Editing a minibinder against a protein tyrosine phosphatase

The binder covered a largely helical patch on the surface of a protein tyrosine phosphatase, where positively charged arginine and lysine side chains stood among nonpolar ones. It was a 90-residue minibinder that met this patch with its first and third helices. All structures and binding changes described here came from a computer model's assessment of predicted interfaces, and none was measured.

Target sequence: MNSAFRVLMVCTGNICRSPFAERLLHREFDYLAPGEFSVSSAGTHAVDGSPVQPEVLRLAAKRGIDMEGFTARSLEPSMIQEADLVLVMDRGHRRDVVMKAPKALRKTFTLREFARILPGVPPERSAAPAGRWHSLSALAPRYRNTPIGSAADDDVVDPVARSMKVYEQMDAQIISAIVSIVNWEARSG

Starting binder sequence: MSKEKKEALKKLYEKAEVIMEEEILDILEEDLPNFDASKKKEAKKLTKEALKEFKKKAEKVIKKDPNFDIKDIMDIFIDLLIKLLAELAK

Backbone model:
């Protein structure tokens, strides 16, 4: 008997970056290993019930990502506690999560940091998907490192109130990270 | 330095001390089943050194710019905490 591995995505408003990352990863995990993962999201300064930004809906539609029924919610300590892995969109979100729940530090990464370290982490092929992700979550902190450029390279850009070009940059940054995550799980099979 | 900023800094230092002196060991004992007395002694030493380094770096930032952003002090702490936990996990 096992339970789903729980991933919590975090950004500021829960209307752009984390909803997109949540639904993209949910789709890929649901295809790759149905029933093994649960992906959710919240915002550090969200307005509960707020809709996803239209620009994000447009990007999601291009990728066939279902955003139906999504509404923003405020990050609560219980969400952090219940998550097996917390993926934040930038270092400011990491600060907010850690200051709110310091014991969550070892399971909290920026999305792009986590994606960058994964290729160096050997998969545990004998375990079921949820089990190997529990092992990965325990092991991943050992692989933290500084990005080649700067610490800002691990941030997903905040596109709110910016041009469509910035939304496209957000899209590219999130897609690249999700591909790395999905590839790690796919190689484990 | 404003009264509100002084209070925020005091609360941050108090929280950093609790995290470094109490919560780090709990985290390590839960996550590292081979966390023996030798590793616990090393962890206590390294956390004290990290806390001292945090306060030193924070004071340098505050001295350089009395209008400092408290978030910059928090980031110093988080960076040192991450480095500490990575070192202790080896």
């Amino acid at each position: 008997m096992n339970s789903a591995f729980r991933v919590l995505m975090v950004c500021t408003g829960n209307i752009c970056r984390s909803p997109f990352a949540e639904r993209l990863l949910h789709r890929e995990f649901d295809y790759l290993a149905p029933g093994e993962f649960s992906v959710s999201s919240a915002g550090t300064h969200a307005v509960d019930g707020s809709p996803v930004q239209p620009e994000v809906l447009r990007l999601a539609a291009k990728r066939g990502i279902d955003m139906e029924g999504f509404t923003a919610r405020s990050l609560e300590p219980s969400m952090i506690q219940e998550a097996d892995l917390v993926l934040v969109m930038d270092r400011g979100h990491r600060r907010d999560v850690v200051m709110k729940a310091p014991k969550a530090l070892r399971k909290t990464f920026t999305l792009r940091e986590f994606a960058r370290i994964l290729p160096g982490v050997p998969p545990e092929r004998s375990a079921a998907p949820a089990g190997r992700w529990h092992s990965l979550s325990a092991l991943a902190p050992r692989y933290r490192n500084t990005p080649i450029g700067s610490a800002a390279d691990d941030d997903v850009v905040d596109p709110v109130a910016r041009s469509m070009k910035v939304y496209e940059q957000m899209d590219a940054q999130i897609i690249s990270a999700i591909v790395s995550i999905v590839n790690w799980e796919a190689r484990s099979g | 330095m404003s009264k509100e900023k002084k209070e925020a800094l005091k609360k941050l230092y108090e929280k950093a001390e609790v995290i470094m002196e109490e919560e780090i060991l709990d985290i390590l004992e839960e996550d590292l089943p081979n966390f023996d007395a030798s590793k616990k002694k090393e962890a206590k030493k390294l956390t004290k050194e990290a806390l001292k380094e945090f306060k030193k770096k924070a004071e340098k930032v505050i001295k350089k710019d009395p209008n400092f952003d408290i978030k910059d002090i928090m980031d110093i702490f988080i960076d040192l905490l991450i480095k500490l936990l990575a070192e202790l996990a080896k």

At the start, binder helix 1 ran past target M99, P102, K103 and R106, with K15 hydrogen bonding to the backbone of M99 and D31 forming a salt bridge with R106. Helix 3 laid I78, L81, I82 and L85 across a stretch made up of target R94, R95, V98 and L105. Each round edited the parent, meaning the best design up to that point, and was compared with it. Every edited position belonged to the binder.

Round 1. The edits were E23D+M74Q+K90R. In helix 1, E23 had grazed target P102. In helix 3, M74 had rested against target R95, while the terminal K90 had no lasting partner. For the binder in complex with the target, the variant was predicted to be affinity-enhancing, and it became the parent. The shorter D23 settled against target K103, Q74 stayed on R95, and R90 just reached target R142. An acid beside a lysine and a polar amide beside an arginine were both plausible fits, but no single edit could be credited.

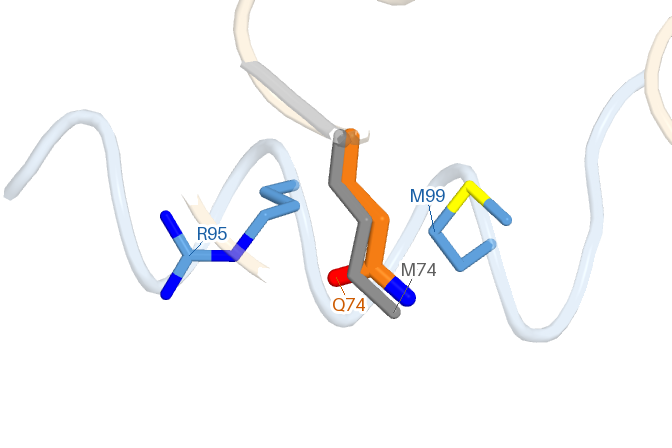
M74Q beside target R95 and M99, with the old side chain in gray, the new one in orange and target residues in blue. Only one of the repeated predictions is pictured each time, with dashes for its possible hydrogen bonds; some don't hold up in repeat predictions, and the text doesn't count them.

Round 2. The edits were D31Q+F77Y+I82A. D31 had lain against target R106 and formed a salt bridge with it, F77 had brushed target M99, and I82 had covered target R94 and L105. Probably, this combination left the binder binding far less tightly, as modelled, and it was dropped. Q31 still touched R106 but had no charge to pair with it, Y77 drifted out of contact, and A82 reached only L105. R90 gained a hydrogen bond to the backbone of target R142. The lost salt bridge and the reduced nonpolar cover were both likely costs, though their shares were unknown.

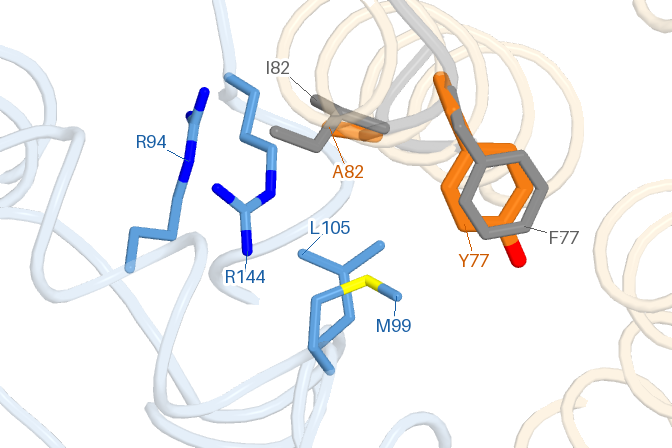
I82A and F77Y with target R94, M99, L105 and R144.

Round 3. The edit was A86S, late in helix 3, where the alanine had made only glancing contact with target P141. The change seemed to do essentially nothing for predicted binding, so the parent stayed. S86 lightly touched target P141 and R144. Its added hydroxyl found no hydrogen bond partner on the target, which may explain why it brought no benefit.

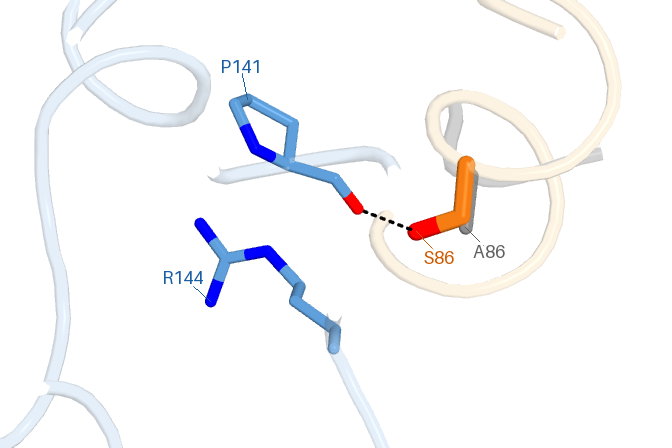
A86S near target P141 and R144.

Round 4. The edit was Q74E, at a glutamine that had leaned on target R95. Against the target, Q74E made for a practically unchanged binder in the prediction, and it was not kept. E74 held the same contact and added a salt bridge to R95. A charge pair on a protein surface often gains little more than it costs to strip water from the two groups, and that may have been the case here.

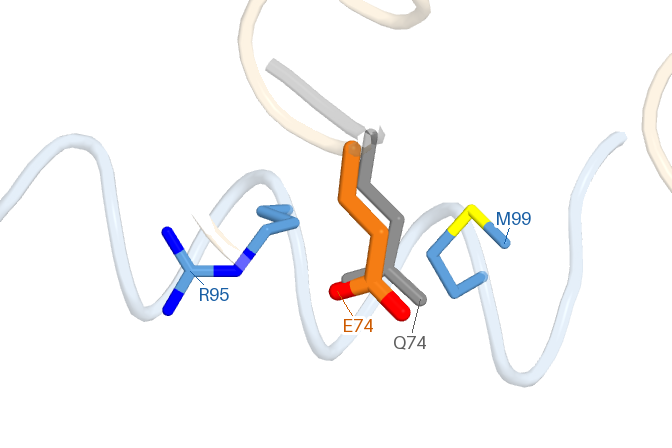
Q74E beside target R95 and M99.

Round 5. The edits were I19V+D23K+A89V. I19 had sat on target P102 and D23 against target K103, while A89, at the end of helix 3, had hydrogen bonded through its backbone to target R142. The variant was computed to be affinity-neutral, and the parent was retained. V19 still covered P102, but K23 only skimmed P102 and K103. V89 kept the backbone bond and added contact with target P141 and R142. Elsewhere, binder L12 met target M99 and binder E30 paired with K103. These gains may have offset putting one lysine near another, or each edit may have mattered little.

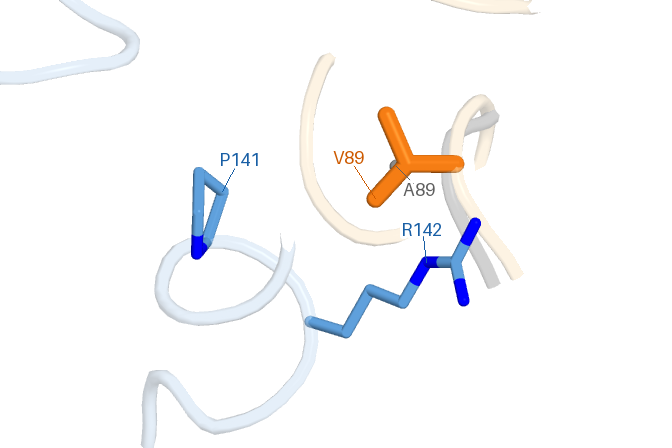
A89V next to target P141 and R142.

Round 6. The edits were D23E+I27Q+D75Y. D23 had touched target K103, I27 in helix 1 had lain across target K103 and R106, and D75 in helix 3 had formed a salt bridge with target R95. Probably, going by the model, these edits left the binder binding less tightly, and they were discarded. E23 stayed on K103, but Q27 barely reached either former partner. Y75 spread over target R91, G92 and R95, hydrogen bonding to R95 and the G92 backbone. Binder D26 lost its contact and salt bridge with K103, and D31 no longer lay against R106. A loosened helix 1 was one plausible cause, though the tyrosine could also have contributed.

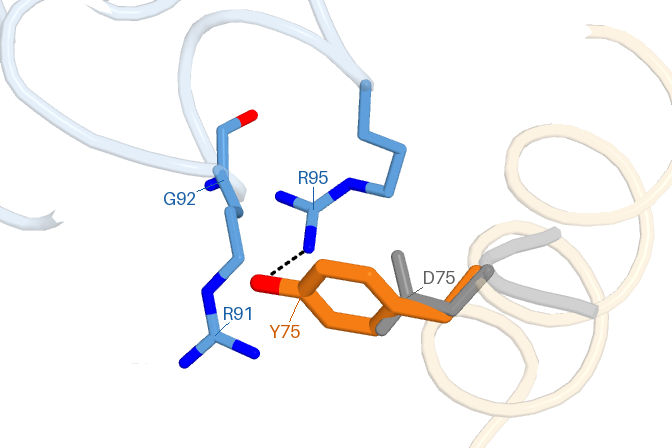
D75Y with target R91, G92 and R95.

Round 7. The edits were A86Q+R90E. A86 had been at the fringe of target P141, and R90 at the fringe of target R142. The pair seemed neither to help nor to hurt predicted binding, and the parent stood. Q86 hydrogen bonded to the backbone of target R144, E90 made no persistent contact, and binder D31 lost its close fit against target R106. The new bond may have balanced the losses, but even a charge reversal at the binder's last residue was tolerated in this combination.

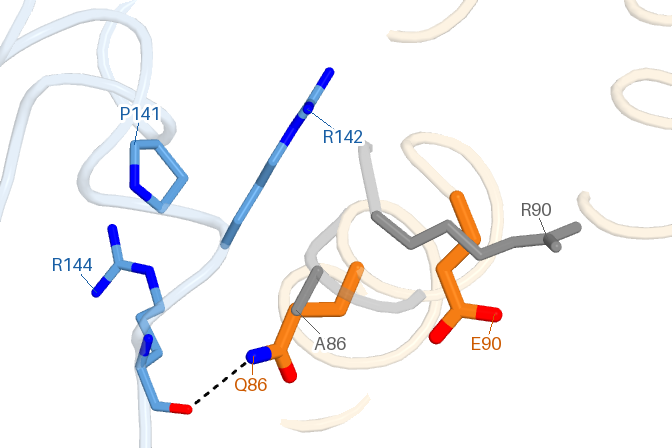
A86Q and R90E near target P141, R142 and R144.

Round 8. The edits were L12P+I78Y+A86E. L12 in helix 1 had brushed target M99, I78 in helix 3 had nestled against target R95 and V98, and A86 had grazed target P141. Against the target, the combination made for a far worse binder in the prediction, and it was rejected. The model could not place the binder reliably, so there were no new contacts to interpret. Proline lacks the backbone hydrogen that a helix needs and may have disrupted helix 1, and tyrosine may have been too large for the isoleucine's place. Both explanations remained conjecture.

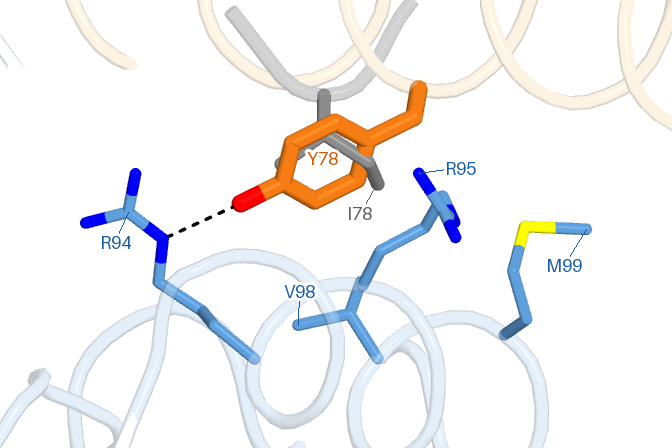
I78Y with target R94, R95, V98 and M99.

Round 9. The edits were I27L+D75Y. I27 had spanned target K103 and R106, and D75 had paired with the charge of target R95. The variant was predicted to be affinity-reducing and was set aside. L27 touched only R106, and binder D31 again stopped lying against that arginine. Y75 made the same contacts with target R91, G92 and R95 as in round 6. Both rounds had replaced I27 while adding this tyrosine, so the two effects could not be separated. Isoleucine's branching may have suited the space between K103 and R106, and the tyrosine's extra contacts had not been enough to improve either variant.

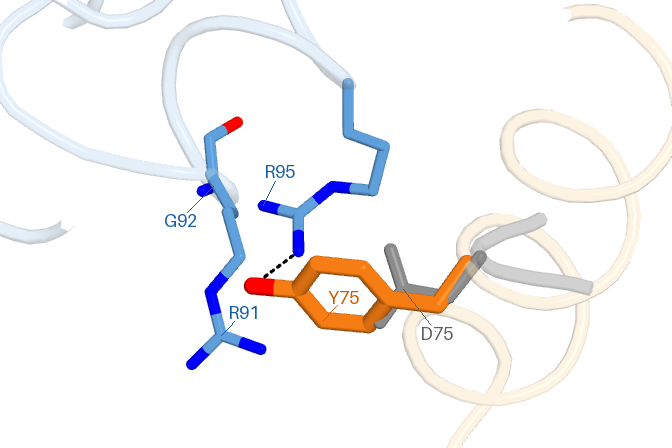
D75Y alongside target R91, G92 and R95.

Round 10. The edits were L32Y+Q74Y+I78Y. L32, in the loop after helix 1, had just reached target R142. Q74 had rested on target R95, and I78 on target R95 and V98. Probably, the three tyrosines left the binder binding much less tightly, by the model's estimate, and they were not carried forward. Y32 held no contact, and Y74 lay on target R95 and M99. Y78 left its old site for target R94 and L105 and hydrogen bonded to target R144. In helix 1, E30 gained a salt bridge to target K103, but D26 lost its own, D23 lost contact with K103, and K15 lost its bond to the M99 backbone. Bulky rings on helix 3 may have shifted the whole binder. I78Y had now appeared in two large predicted losses, though never alone.

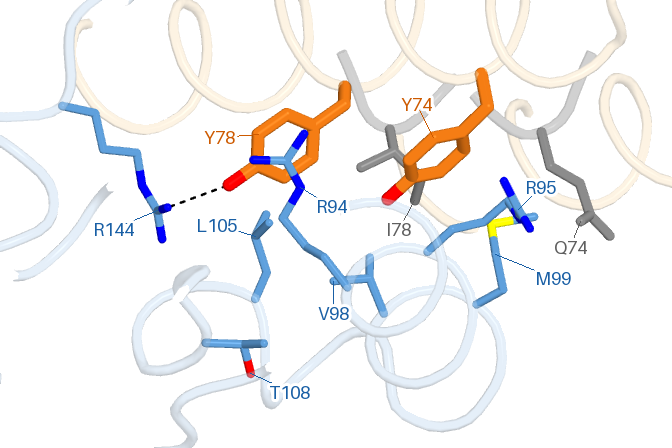
I78Y and Q74Y among target R94, R95, V98, M99, L105 and R144.

Round 11. The edit was L85H, at a helix 3 leucine that had lain against target L105 and R106. The change seemed to help predicted binding greatly, and the variant became the parent. H85 kept both contacts and extended to target P141. Around it, binder E30 formed a salt bridge with R106, I78 gained contact with target M99, and R90 hydrogen bonded to the backbone of target R142. As a lone edit, the histidine could take the credit. Its flat, partly polar ring probably suited a site bordered by a leucine, an arginine and a proline better than a purely nonpolar side chain did.

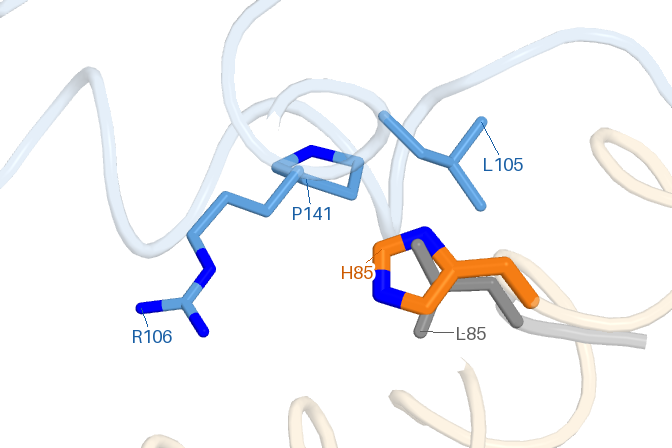
L85H with target L105, R106 and P141.

Round 12. The edits were D75S+A89S. D75 had held a salt bridge to target R95, and A89 a backbone hydrogen bond to target R142. Against the target, the pair made for a better binder in the prediction, and it was adopted as the parent. S75 hydrogen bonded to R95, S89 preserved the backbone bond, and binder L12 and Q74 both came to rest on target M99. A small, neutral partner for R95 may have let the helices sit closer to M99, although neither serine was tested alone. The salt bridge at position 75 was evidently dispensable in the model.

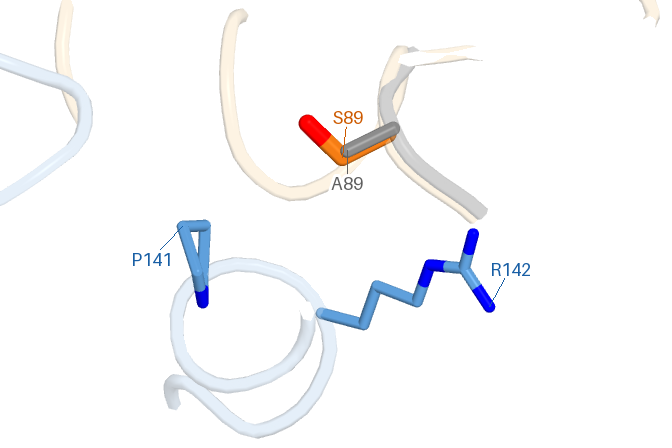
A89S beside target P141 and R142.

Round 13. The edit was H85L, at the histidine that had touched target L105, R106 and P141. The variant was computed to be strongly affinity-reducing, and H85 was retained. L85 reached only L105. Binder I27 lost contact with target L105, A86 lost contact with target R144, and E30 lost its salt bridge to R106. New contacts with R106, from binder D31 and through a hydrogen bond from S89, did not compensate. This reversal agreed with round 11 and suggested that the ring helped seat neighboring parts of both helices.

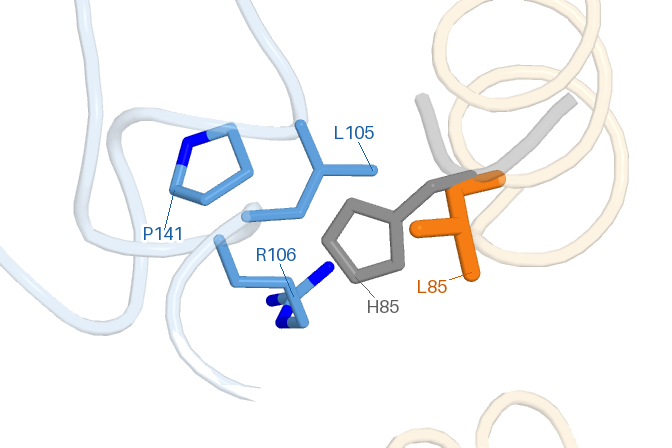
H85L with target L105, R106 and P141.

Round 14. The edits were K71W+S89D. K71 in helix 3 had lain against target R95 despite their like charges, and S89 had bonded through its backbone to target R142. Probably, as computed, the pair left the binder binding far less tightly, and the parent was kept. W71 stayed on R95, while D89 traded the backbone bond for salt bridges to target R106 and R142. Binder H85 gained a hydrogen bond to R106, and F77 gained contact with target M99. However, E30 lost its bridge to R106, I27 left target L105, and Q74 left M99. D89 may have drawn R106 away from helix 1, or the tryptophan may have been too bulky. Removing a charge repulsion and adding salt bridges had not ensured a predicted gain.

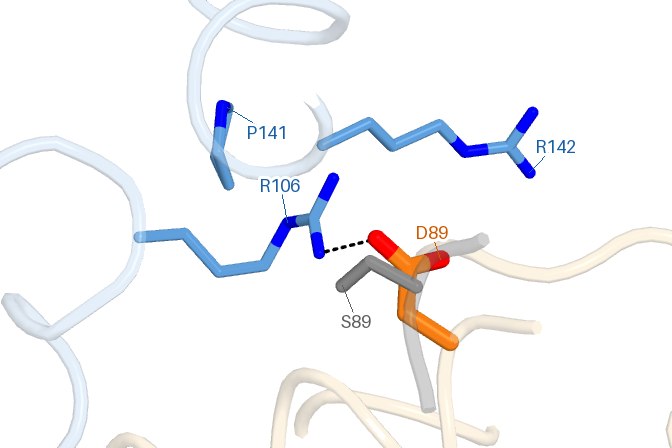
S89D near target R106, P141 and R142.

Round 15. The edits were L32N+S38A. L32 had only skimmed target R142, and S38 in helix 2 had no regular contact with the target. The changes seemed to make no real difference to predicted binding and were not kept. Neither new residue engaged the target. Binder D31 regained its fit against target R106, while I82 slipped off target L105. Both edited positions probably lay too far to the side of the interface to matter much.

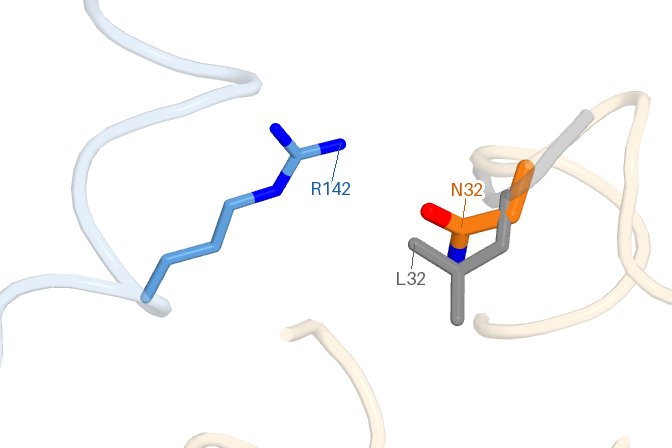
L32N with target R142.

Round 16. The edits were E30N+L81A+A86S. E30 in helix 1 had formed a salt bridge with target R106, L81 in helix 3 had rested on target L105, and A86 had touched target R144. Against the target, the combination made for an essentially unchanged binder in the prediction, so the parent remained. N30 and A81 both fell out of contact, binder D26 no longer lay against target K103, and I82 came off L105. S86 kept its contact with R144 and hydrogen bonded to the backbone of target P141, while D31 settled against R106. These gains may have made up for the losses, but the contacts did not clearly explain the even result.

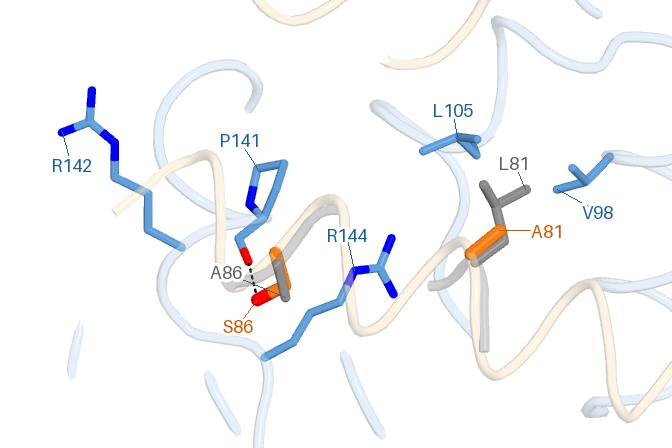
A86S and L81A with target V98, L105, P141, R142 and R144.

The best design overall was the one from round 12, carrying E23D+M74Q+D75S+L85H+A89S+K90R. It was predicted to bind far better than the starting design, and its interface was modelled with confidence.

Final binder sequence: MSKEKKEALKKLYEKAEVIMEEDILDILEEDLPNFDASKKKEAKKLTKEALKEFKKKAEKVIKKDPNFDIKDIQSIFIDLLIKLHAELSR

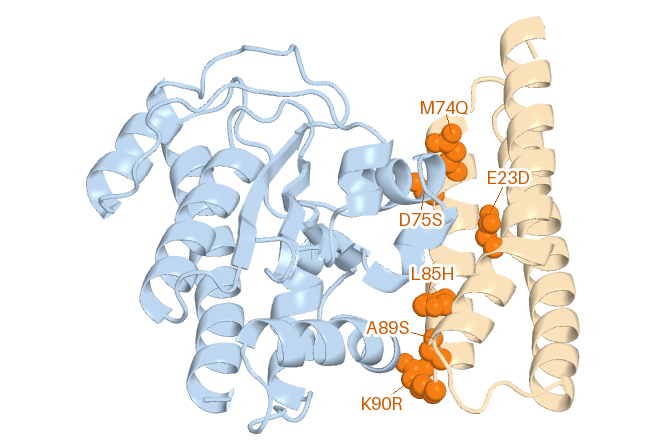
The whole final complex, with the target in pale blue, the binder in pale orange and the side chains that differ from the start as orange spheres.

The predictions favored, above all, histidine over leucine at binder position 85, where the ring joined target L105 and R106 to P141. This was the only preference shown by single edits in both directions. Around it, they favored keeping branched nonpolar side chains: I78 on target R95, V98 and M99, I82 on target R94, L105 and R144, and I27 across target K103, L105 and R106. Every variant that replaced one of these isoleucines fared worse, although always with other edits present. Binder L12, K15 and I19 completed the cover over target M99 and P102.

At the charged rim, the favored design set binder D23 and D26 beside target K103, and E30 and D31 beside target R106, though D23 and E30 could each be replaced in combinations without a net predicted loss. Target R95 was well served by the neutral, polar Q74 and S75, and an added salt bridge from position 74 brought no predicted benefit. At the binder's tip, S89 and R90 held target R142 and R144 through hydrogen bonds involving the backbone, while position 86 tolerated alanine, serine or glutamine. The predictions argued against variants with large aromatic residues at positions 71, 74, 75 or 78, proline within helix 1, or aspartate at 89, all tested only in combination. Overall, they favored a close fit along both helices over extra bulk or extra charge pairs.